# Designing a minibinder for a UTRA domain-containing protein

The target is a UTRA domain-containing protein from an unclassified Streptosporangium.

Target sequence: MSKILAYRDRIQMAGHTAELVTSSCDTVPSPPAAAEALGLPARSPVWQVTRIFSVDDVRAAYMRDYVPLKIGANEIDPSPMLGIDTDLFMFLDRVVLRPAAQVITDLEAVLASDQGADALRVPVGYPLARTLQTVFGHGDVPLVYGVALHRTDIVRIRITR

Starting binder, the first template: GESFEEALAKMMLFDALNAAEAGKDDVKVEISIKSNKDAAKELAKEIKKVVKKAFKNNDNVELTIDDED

Computed backbone of the complex, before any changes:
């Protein structure tokens, strides 16, 4: 039986160690893409959950998840997502009676901009994988819009014998 | 066992994978891979290969790969 796995669990199953280097949760005016994906008026206040994960002490993923302040009657506090053991869907299962029904993901190779380069400690122009994800609940209700940058070359270190 | 490349692909598509595994009957996952003609074309090819391998056994995942070269 498959189960929902946190980021650390998946990395550990592959024989590596993950750490949550930075996490924060802020209310921000929605970026245009997030407002569009979430079906909100431009610049509506939303939660921005920011997480940076390292794998074997190398910063590997820079995630920003945009969450509405309310989903139906439920006011959302995404602070539980700030733990390394908490997954977005474990969180949604606890706070929304009708969890995810659809995920739409765009994946593209991009070059690191200043913000991504700083977050991942790579040079500007470094090749990264970017995901743009929208999670829908039942009834086509948008739940989360995520923007993430990933390194794809992380475990290049060889141990000399 | 799962290769590290497969695990990494699943980390890049973490939310999509968790949605597919959440124990809901009809979670639909749509993944679109786009090429950037001026960006790391070799990385884009590698992403396509890894994602295809990672999701080859998921009947509820619709994968679309755009090639603008």

All structures and binding changes here are computed predictions, not experimental observations.

## The binder's strand and its surroundings

What do I31T and S32A do?

Result: The modelled interaction gets weaker, and the mutant has no reliable placement. In the template, binder Ile31 grazes target Thr105, while Ser32 makes backbone hydrogen bonds to target Thr105 and Leu107. Alanine keeps those backbone groups but generally favors helices, so it may unsettle the strand.

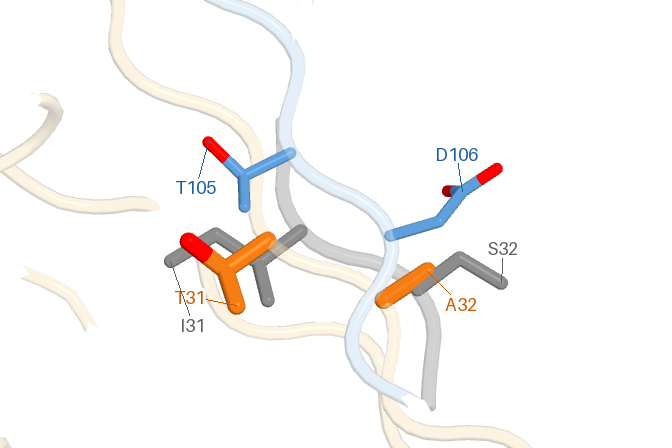
I31T and S32A near target Thr105 and Asp106, with old side chains gray, new ones orange and target residues blue. Here and below, any dashes link polar atoms that lie close in one sampled model; the text follows the consensus of the predictions, so the two can differ.

How does the template respond to F14S with K34R?

Result: Predicted binding stays about level, so neither change is kept. Binder Phe14 lies against target Leu5 through Tyr7 and Arg10. Serine hydrogen-bonds to Arg10 and the Leu5 backbone, perhaps offsetting the lost ring. Binder Arg34 retains a backbone bond to target Leu107 and adds contact with Glu108.

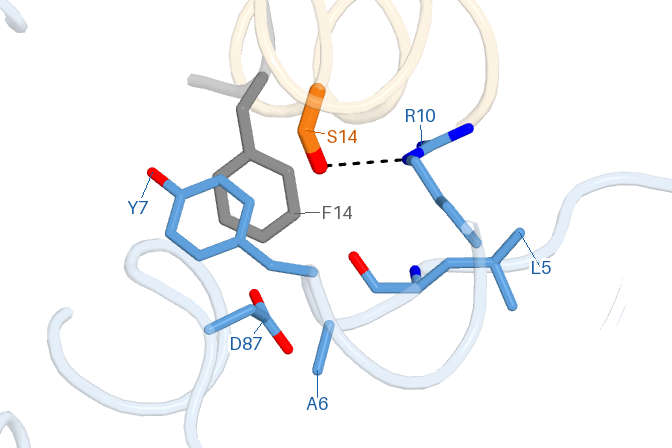
F14S beside target Leu5, Tyr7 and Arg10.

What about A19V and K34Y?

Result: The modelled interaction is essentially unchanged, and the template stays. Binder Val19 meets target Phe89 and Val103, as alanine does. Binder Tyr34 rests on target Asp106 and Glu108 and extends the backbone pairing to Ala109, without an evident payoff.

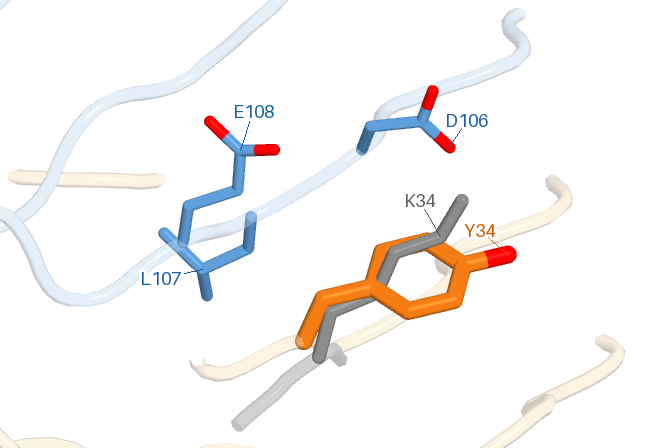
K34Y beside target Asp106, Leu107 and Glu108.

What happens with V27W and L43A?

Result: The modelled interaction weakens, leaving the binder's position uncertain. Template Val27 touches target Ala101, where tryptophan may be too bulky. Template Leu43, on the second helix, covers target Ala109, Pro127, Leu128 and Thr152, a largely nonpolar patch that alanine probably cannot fill.

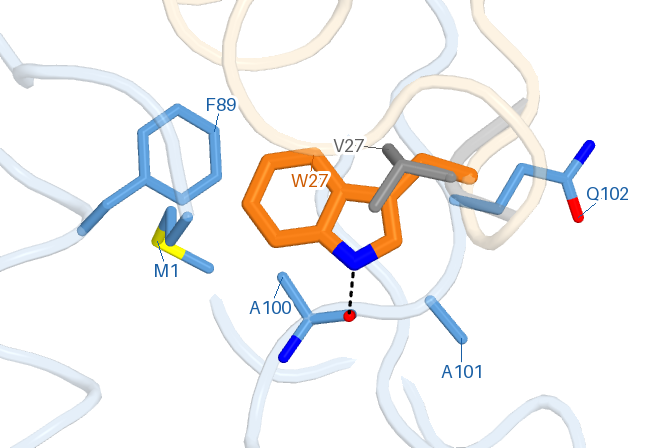
V27W near target Phe89, Ala101 and Gln102.

## Along the first helix

How do M12L, N18W and D26S fare?

Result: This mutant has a weaker modelled interaction and no dependable pose. Template Asn18 hydrogen-bonds to target Arg10, Asp87 and the Leu5 backbone, a network tryptophan is unlikely to reproduce. Binder Met12 contacts target His150 and Asp26 only brushes target Ala101, but neither change can be ruled out as a cause.

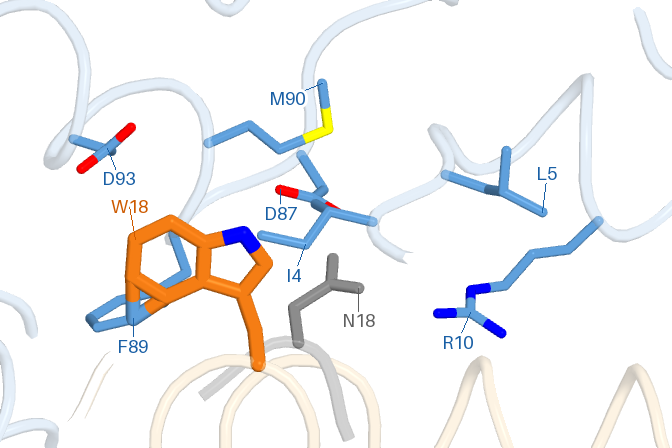
N18W among target Leu5, Arg10, Asp87 and Phe89.

What follows from L13S, E21H and I47G?

Result: Predicted binding declines, and the complex cannot be modelled with confidence. Template Leu13 leans on target Thr105, Glu21 skims target Ser2 and Lys3, and Ile47 covers target Leu107, Ala109 and Ala129. Removing both greasy side chains plausibly costs packing, and glycine may loosen the second helix.

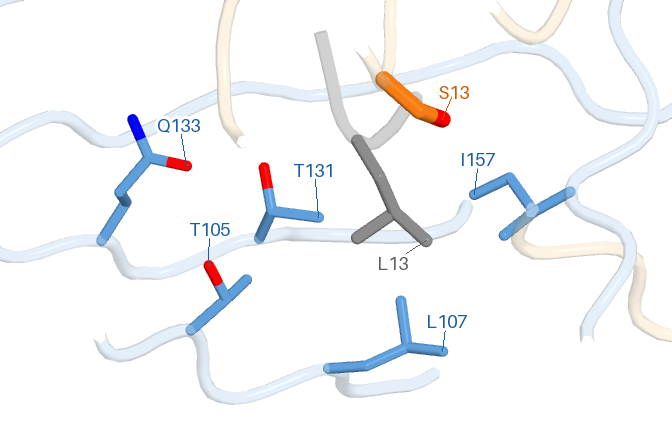
L13S near target Thr105, Leu107 and Gln133.

What is the effect of F14M with K28L?

Result: The modelled interaction becomes weaker, with no trustworthy pose. Binder Phe14 loses the ring that sits by target Tyr7 and Arg10, though serine was tolerated there earlier. Binder Lys28 pairs with target Ala101 and Val103 through its backbone, which leucine also has. The contacts leave this loss unexplained.

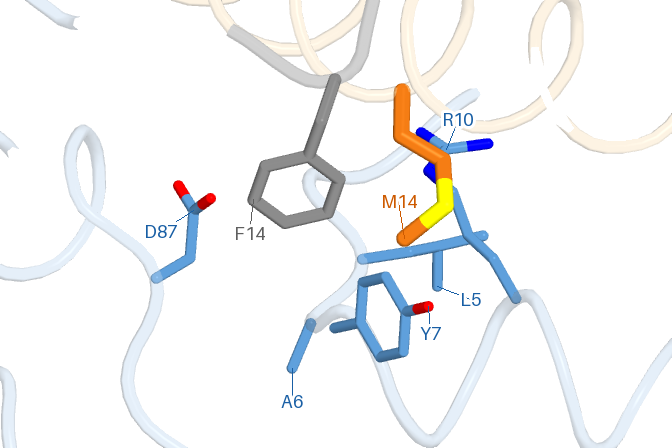
F14M, laid onto the template's pose, near target Ala6, Tyr7 and Arg10.

Where do A7E, M11R and K34L lead?

Result: They weaken the modelled interaction, and no clear binding position emerges. Template Met11 nestles against target Tyr7 and Ile11, a hydrophobic spot likely to suit charged arginine poorly. Binder Ala7 scarcely reaches target Ala14, and Lys34 bonds to target Leu107 by its backbone, so their roles are harder to judge.

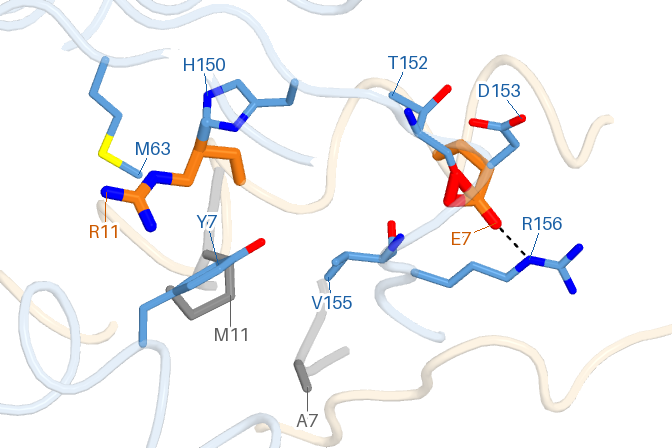
M11R and A7E near target Tyr7, Met63 and Val155.

And D15E with L17Q?

Result: Again the modelled interaction is weaker and the pose unresolved. Template Asp15 hydrogen-bonds to target Gln133 while close to the acidic Asp65 and Asp87, so a longer acid could worsen repulsion. Glutamine at binder position 17 may also disturb the contact leucine makes with target Arg10.

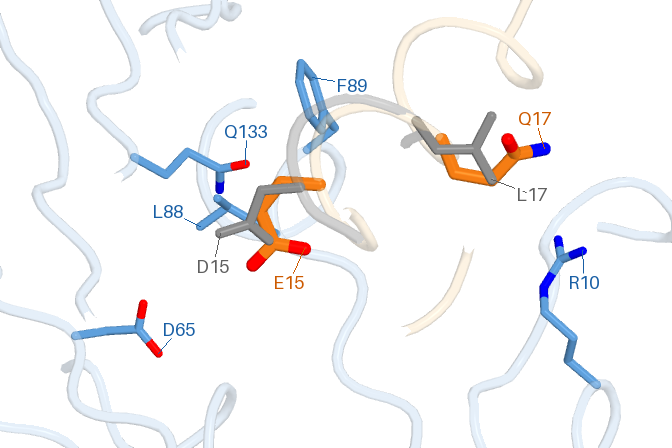
D15E and L17Q near target Arg10, Asp65 and Gln133.

What comes of L8F and K10R?

Result: Predicted binding hardly moves, and the template is retained. Binder Phe8 contacts target Thr152, just as leucine does. Binder Arg10 brings its positive charge near the target's own Arg10, which lysine only grazes, offering no obvious advantage.

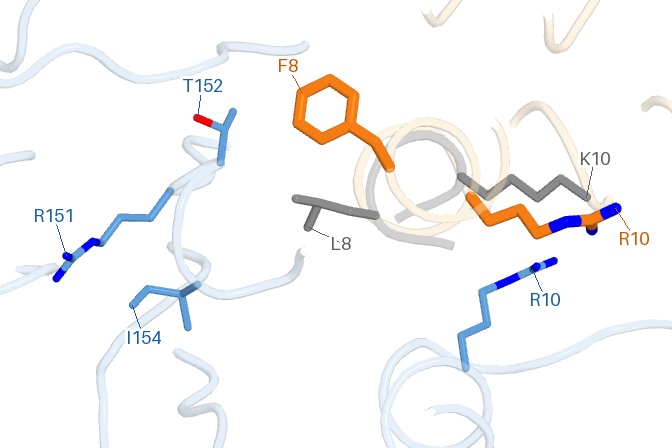
L8F and K10R near target Arg10, Thr152 and Ile154.

## The strand and the helices beside it

What do E30K and I33V bring?

Result: The modelled interaction gets stronger, and this mutant becomes the template. Binder Lys30 gives up glutamate's hydrogen bond to target Gln102 but keeps the backbone pairing with Val103 and Thr105. Binder Val33 still touches target Leu107. Elsewhere, binder Met11 gains contact with target Val155 and Phe14 with target Met63, while Asp15 no longer lies close to target Asp65. A subtle reseating may explain the gain, but neither change is tested alone.

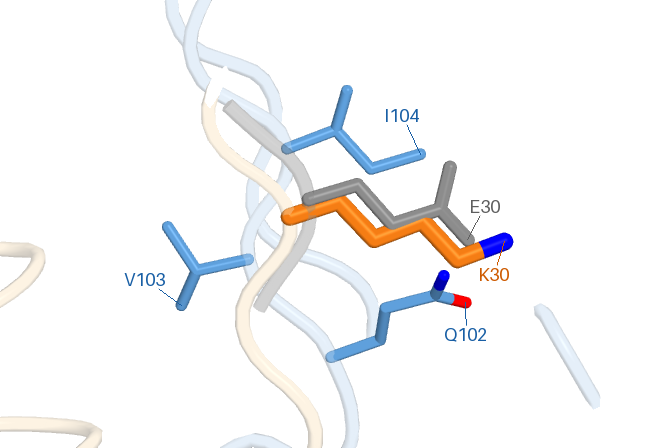
E30K beside target Gln102, Val103 and Ile104.

How does this template take A16F, V33S and A40S?

Result: The modelled interaction gets far weaker, and the binder lacks a credible placement. Template Ala16 sits by target Thr105 and Gln133, possibly with too little room for a ring. The serines put polar groups where binder Val33 and Ala40 meet the nonpolar target Leu107 and Ala109, respectively.

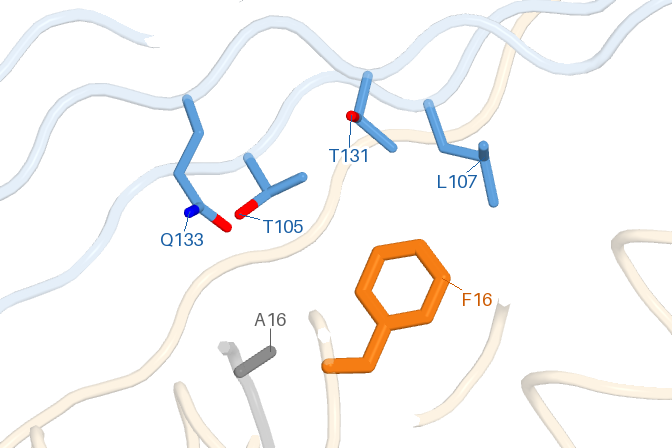
A16F near target Thr105, Leu107 and Gln133.

What happens with N36Y and I47M?

Result: Predicted binding weakens, so both are dropped. Binder Tyr36 lies against target Glu108 but forfeits asparagine's hydrogen bond to the Ala109 backbone, a plausible cost. Binder Met47 keeps isoleucine's partners and adds target Glu108, while binder Leu13 loses touch with target Leu107.

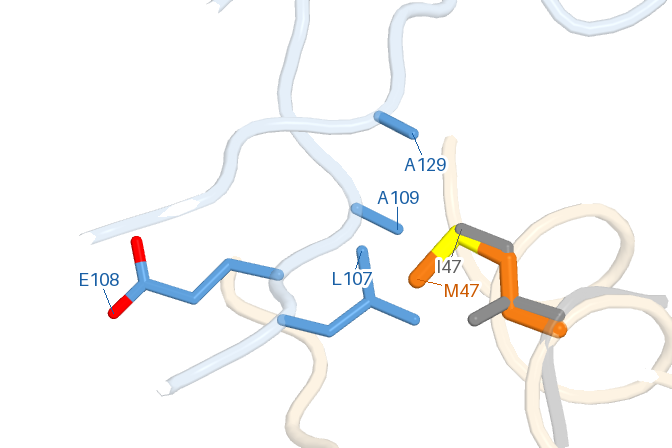
I47M against target Leu107, Glu108, Ala109 and Ala129.

What about F4S, F14M and A44M together?

Result: The modelled interaction holds roughly steady, and the template stands. Binder position 4 trades target Val155 for Ile159. Binder Met14 keeps target Tyr7 and Arg10, swapping Met63 for Ala6, and binder Met44 reaches target Glu108 and Ala109. Gains and losses may cancel. Methionine at 14 is evidently tolerable here, which casts some suspicion on K28L in the earlier pair.

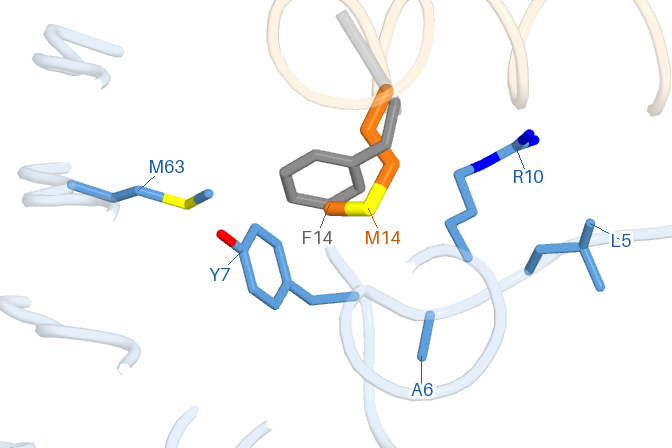
F14M beside target Ala6, Tyr7, Arg10 and Met63.

How do M11A and S32T play out?

Result: The modelled interaction becomes far stronger, making this the new template. Binder Ala11 touches target Tyr7 and Ile11, whereas methionine touches Ile11 and Val155. Binder Asp15 gains a hydrogen bond to the target Leu88 backbone, and Phe4 and Phe14 pick up target His16 and Ala6, respectively. The smaller residue may let the helix settle in. Binder Thr32 preserves the pairing with target Thr105 and Leu107, and its branched side chain may steady the strand. The credit cannot be divided.

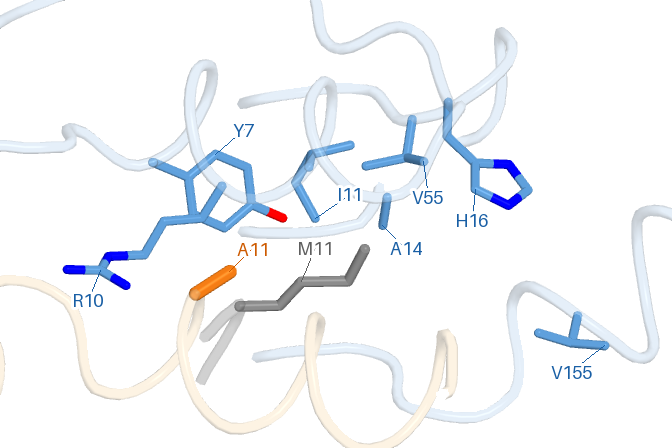
M11A near target Tyr7, Ile11 and Val155.

What do K34R, A40D and I47L do?

Result: The modelled interaction strengthens, and all three are carried forward. Binder Arg34 keeps the salt bridge that lysine makes with target Asp106 in the template. Binder Asp40 contacts target Pro127 instead of Ala109 and Val110, and binder Asn36 gains a hydrogen bond to target Glu108. Binder Leu47 adds target Glu108, but so did methionine in a mutant predicted to be weaker, so that contact alone is an unlikely explanation.

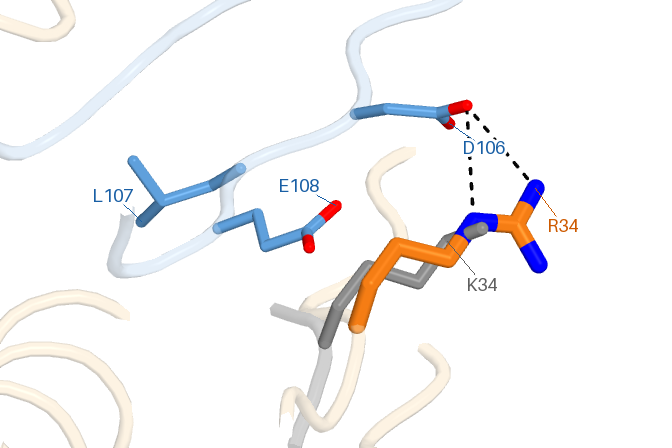
K34R beside target Asp106, Leu107 and Glu108.

## The whole interface

The best design overall carries M11A, E30K, S32T, I33V, K34R, A40D and I47L. Its modelled interaction is far stronger than the starting binder's, and its interface is predicted confidently.

Final sequence: GESFEEALAKAMLFDALNAAEAGKDDVKVKITVRSNKDADKELAKELKKVVKKAFKNNDNVELTIDDED

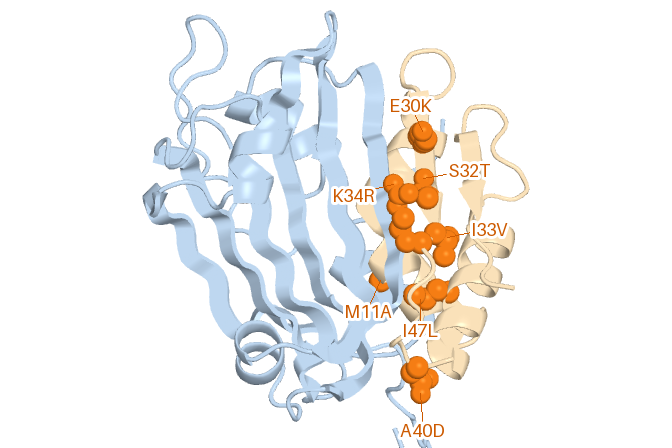
The final complex, with the target pale blue, the binder pale orange and side chains that differ from the start as orange spheres.

The predictions favor a binder strand whose positions 28, 30, 32 and 34 pair by backbone with target Ala101 through Leu107. The best version has threonine at 32, valine at 33, a positive side chain at 34 for target Asp106, and asparagine at 36 bonding to target Glu108 and Ala109.

On the binder's first helix, they favor small residues at 11 and 16, with Asp15 and Asn18 supplying hydrogen bonds to the target's loops and Arg10. Positions 4, 8, 14 and 19 add packing and tolerate some substitution. On the second helix, leucines at 43 and 47 suit the nonpolar patch around target Leu107, Ala109 and Ala129.

These preferences are inferred from combined changes. With that caveat, the predictions argue against arginine at binder position 11, bulky rings at 16, 18, 27 or 36, and stripping the hydrophobic side chains from 33, 43 or 47.